User: The target is a DUF6924 domain-containing protein from Streptomyces.

Target sequence: MVELSGLSERSEFSPVIIRTDFTDEAAWQETTAELESSSPHDGDPAQSYDVVEAPELDGADTDAVLAAISADEELWEQLSVVFVADGTTMRAGHHALLAVTTMTREDFDDDEDYEAAVEFGREFRTVPSGVHSIHVNLELANMDFEEFSSSAHEDSEGVFRSFAER

Starting minibinder: RRRRRRFKPPKGATRSERRRERKEYKEGLREEYLESLFREVVEDGGEEWAEQLREYHSNPDAFADALKKELKEEEEEEEEEE

Advisor: All structures and binding effects here are computed predictions, untested by experiment.

User: In binder helix 3, L67 rests on target L140, K68 on F13, and K72 pairs with target D44. What do L67K, K68E and K72M do?

Advisor: Together they are expected to reduce affinity sharply, and no reliable pose emerges. Placing new charges against hydrophobic residues while removing a salt bridge may be responsible.

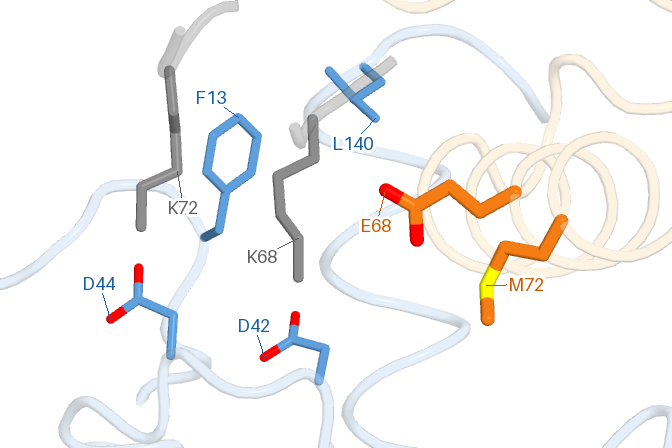
K68E and K72M overlaid on the earlier pose near target F13, D42, D44 and L140, with old side chains gray, new ones orange and target residues blue. Throughout, dashed lines are the polar contacts of just the one model drawn; a bond that most other predictions lack is treated as absent in the text.

User: F63, also in helix 3, lies against target N142. What about F63A?

Advisor: It scores level with the start, which remains the current lead. Alanine hardly reaches N142, but binder Y56 gains a hydrogen bond to it, perhaps compensating.

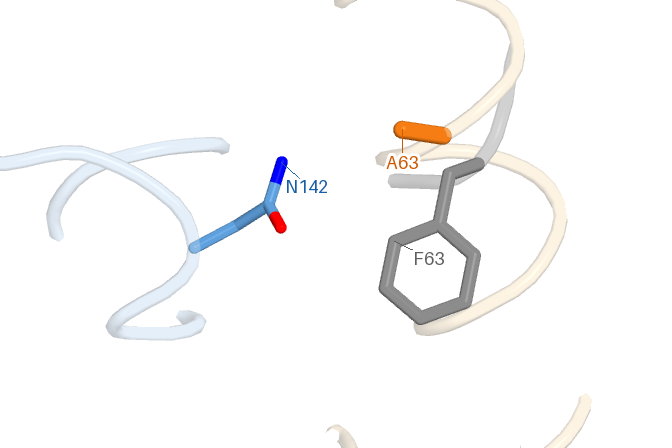
F63A beside target N142.

User: In helix 1, R15 hydrogen-bonds to target S70, pairs with E73 and touches W76, while E24 sits near the like-charged target D109. And R15L with E24D?

Advisor: Predicted affinity is essentially unchanged. Leucine lies against target E73, W76 and E77, possibly offsetting the lost polar bonds, and D24 still faces D109.

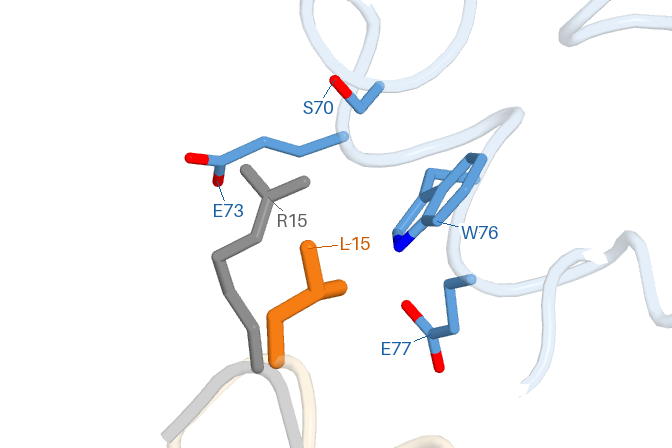
R15L with target S70, E73, W76 and E77.

User: How does K68R fare, where the lysine touches target F13?

Advisor: It is expected to enhance affinity and becomes the current lead. Arginine keeps F13, reaches target P40 and V136, and forms a salt bridge with D42. Its longer reach and flat, charged tip probably suit this mixed hydrophobic and acidic patch.

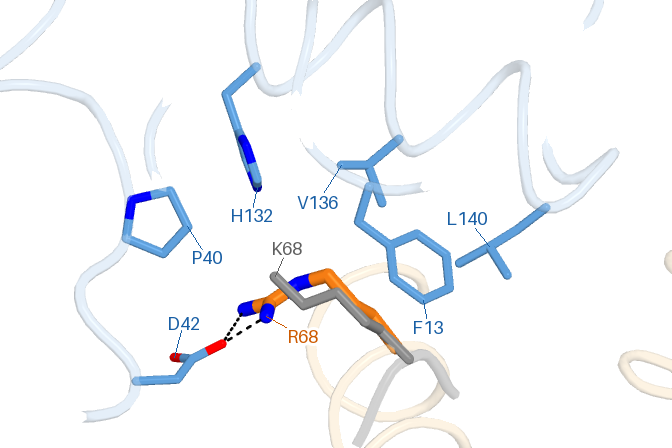
K68R among target F13, P40, D42, H132, V136 and L140.

User: R15 bonds to target S70, K23 grazes A141 and D144, and E31 has no stable partner. What about R15V, K23R and E31Q, all in helix 1?

Advisor: This mutant scores below the current lead. Valine touches target E73 and W76 but loses S70, and R23 meets M103. Binder S16, R20 and R30 also lose contacts, so the cost cannot be assigned to one mutation.

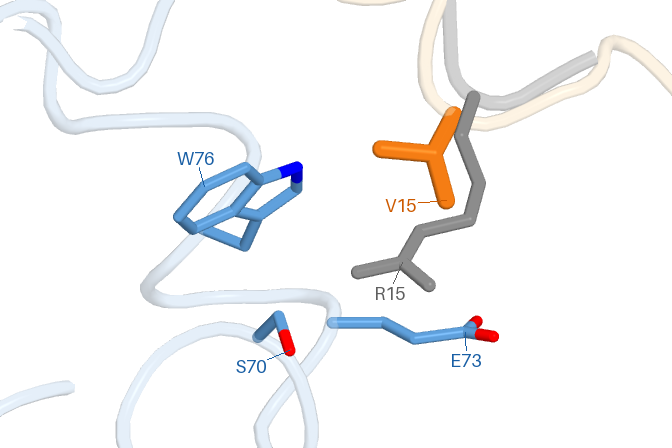
R15V near target S70, E73 and W76.

User: K26 in helix 1 pairs with target E12 and E139, and L67 touches L140. What happens with K26A and L67F?

Advisor: A large drop in affinity is predicted. F67 still meets target L140, but A26 only brushes L140 and A141. Losing the salt bridges is a plausible cause, though the bulkier ring could contribute.

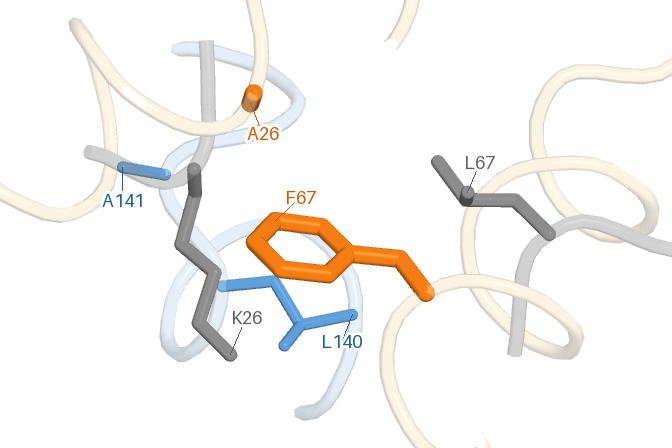
K26A and L67F near target L140 and A141, with the old binder overlaid on the new pose.

User: Suppose K23, grazing target A141 and D144, and K26, paired with E12 and E139, change through K23R and K26R?

Advisor: The pair is expected to reduce affinity. R26 keeps its salt bridges and R23 gains one with target D144, so the local contacts don't explain it. Binder R68's loss of target P40 and V136 may matter.

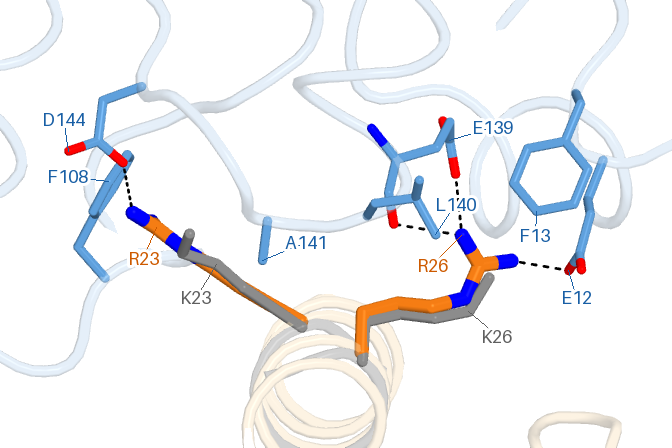
K23R and K26R with target E12, F13, F108, E139, L140, A141 and D144.

User: How about R15V, K26R and N59S? R15 holds target S70 and W76, K26 holds E12 and E139, and N59, in a loop, has no lasting contact.

Advisor: That scores far below the current lead, without a trustworthy pose. Both R15V mutants fare poorly, hinting that short, branched valine fits badly here, but it is never tested alone.

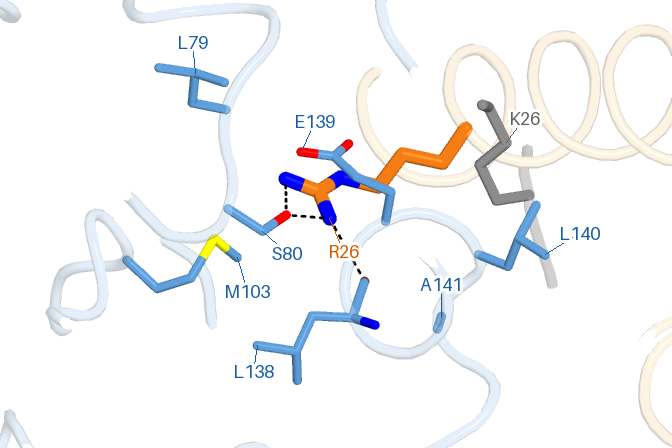
K26R near target L79, M103, E139, L140 and A141.

User: And K26R with F63L, given K26's bridges to target E12 and E139 and F63's contact with N142?

Advisor: This combination is expected to enhance affinity and is carried forward. R26 pairs with target E12, hydrogen-bonds to the E139 backbone and lies against L140, while L63 keeps N142. That fit may help, but K26R also appears in poorer mutants, so its value seems to depend on the accompanying mutations.

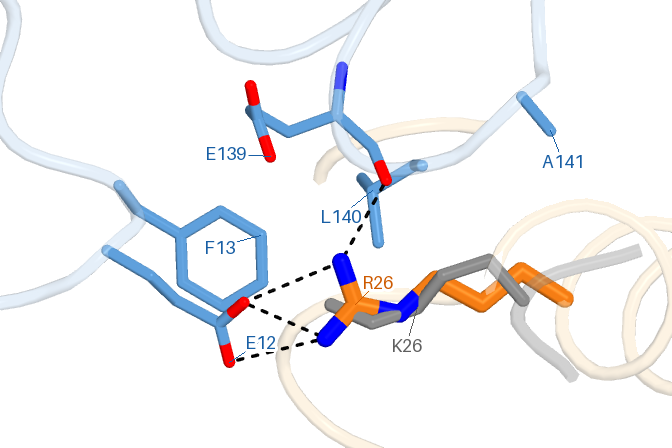
K26R with target E12, F13, E139, L140 and A141.

User: K23 still only skims target A141 and D144. What does K23R do alone?

Advisor: It scores about even with the current lead and is not kept. R23 bonds to the target D107 backbone and touches F108, apparently without net benefit.

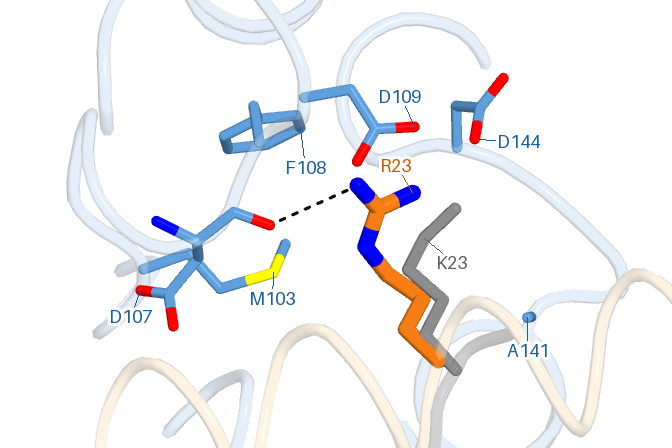
K23R near target M103, D107, F108, D109, A141 and D144.

User: R19 in helix 1 bonds to the backbones of target W76, L79 and T102 and pairs with D107. E24 is near D109. What about R19E with E24K?

Advisor: Predicted affinity falls steeply, and the model finds no dependable pose. K24 could in principle complement target D109, but any gain is probably outweighed by losing R19's network.

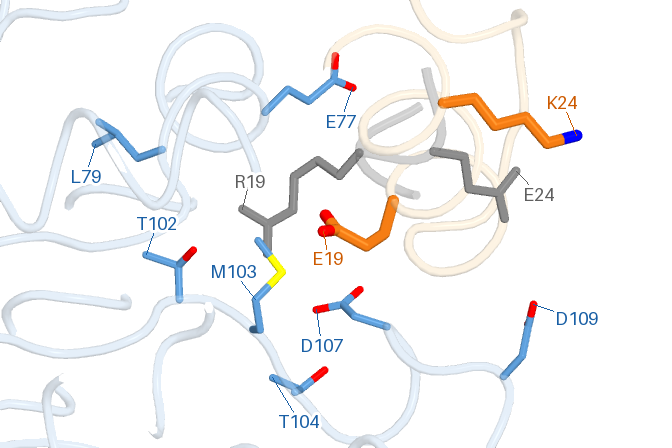
R19E and E24K with target E77, L79, T102, M103, T104, D107 and D109.

User: Consider K23R, W49A and E82Q. K23 skims target A141 and D144, while W49 in helix 2 and the terminal E82 make no steady target contact.

Advisor: The mutant scores above the current lead and replaces it. R23 pairs with target D144, and binder R15 regains a hydrogen bond to S70. A49 and Q82 stay off the interface, yet K23R alone was neutral, so they may act indirectly, in ways the contacts don't reveal.

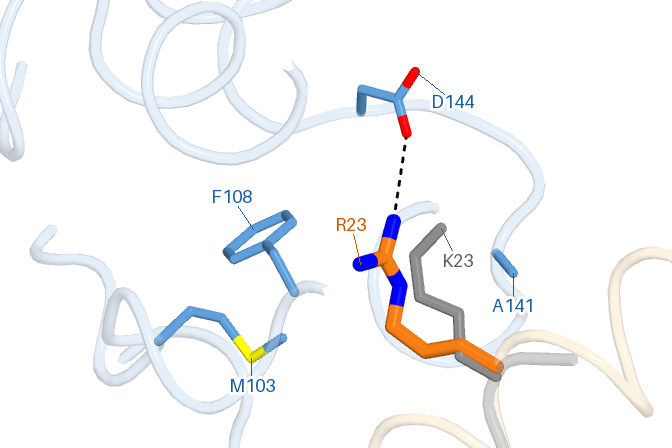
K23R with target M103, F108, A141 and D144.

User: The binder's own D44, at the far end of helix 1, has no regular target partner. What about D44E?

Advisor: No real change in affinity is expected. Glutamate keeps the charge and likewise stays clear of the target, and the current lead stands.

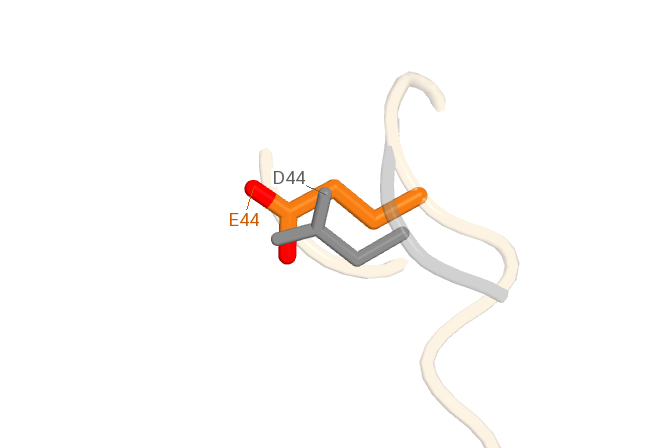
D44E, with no target residue close enough to draw.

User: R22 in helix 1 now only brushes target E12, E77 and Q78, and Y25 and K69 lack stable contacts. What do R22K, Y25F and K69R give?

Advisor: They score on a par with the current lead and are left out. K22 bonds to the target E77 backbone and pairs with E139, while F25 and R69 remain unengaged. Either basic residue seems acceptable at position 22.

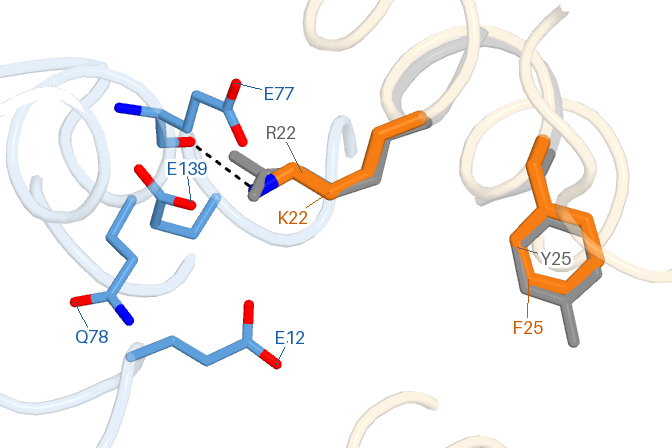
R22K and Y25F near target E12, E77, Q78 and E139.

User: R15 holds target S70, E73 and W76. In helix 3, D61 bonds to target S133 and N137 and touches F163, and L63 meets N142. What about R15K, D61S and L63K?

Advisor: These are expected to reduce affinity greatly, leaving no credible pose. Serine may be too short to replace D61's bonds, and lysine may suit position 63 less than nonpolar residues do, but the effects cannot be separated.

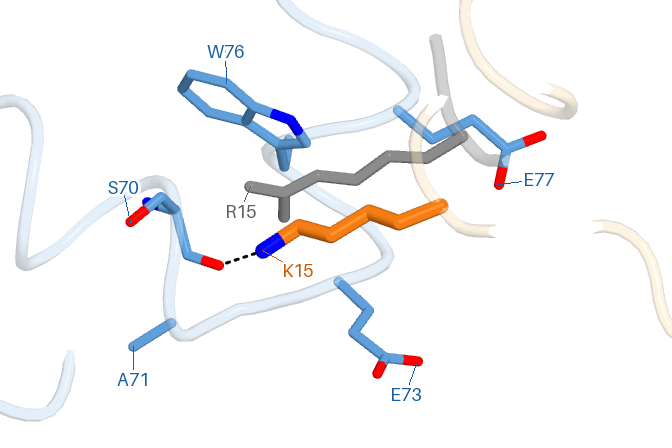
R15K near target S70, A71, E73, W76 and E77.

User: What does R19E do by itself? R19 bonds to target W76, L79 and T102, pairs with D107 and touches E77 and M103.

Advisor: It scores far below the current lead. E19 retains only M103, while binder R15 leaves target S70 to take over L79, T102 and D107. This suggests that the site needs a positive hydrogen-bond donor, whereas glutamate faces repulsion from its carbonyls and acids.

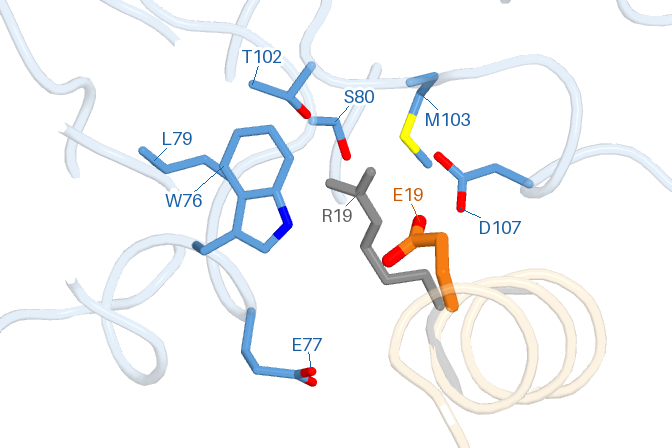
R19E among target W76, E77, L79, S80, T102, M103 and D107.

User: Which design is best overall?

Advisor: The one carrying K23R, K26R, W49A, F63L, K68R and E82Q. It scores far above the start, with a confidently modeled interface.

Final sequence: RRRRRRFKPPKGATRSERRRERREYREGLREEYLESLFREVVEDGGEEAAEQLREYHSNPDALADALRKELKEEEEEEEEEQ

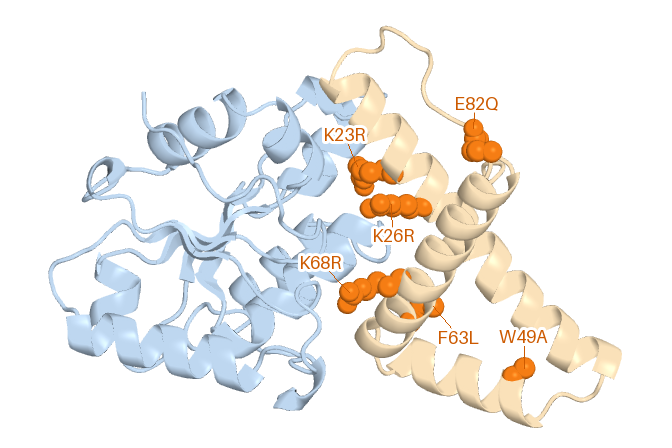
The final complex, with the target pale blue, the binder pale orange and side chains that differ from the start as orange spheres.

User: What does this target want from a binder?

Advisor: The predictions favor an arginine-rich helix 1 against the target's acidic surface. The clearest requirement is binder R19, joining target D107 and the W76, L79 and T102 backbones. Around it, binder R15 and R18 engage target E73, R20 meets D109, R23 meets D144, and R26 spans E12, E139 and L140. Position 15 also tolerates leucine, at least alongside E24D.

Helix 3 supplies more mixed chemistry: binder P60 against target M143 and F163, D61 accepting hydrogen bonds from S133 and N137, nonpolar residues at 63 and 67 against N142 and L140, and arginine at 68 over F13.

Above all, avoid an acid at binder position 19. On weaker evidence from combined mutations, also avoid valine at 15, alanine at 26, serine at 61, lysine at 63 or 67, and glutamate at 68.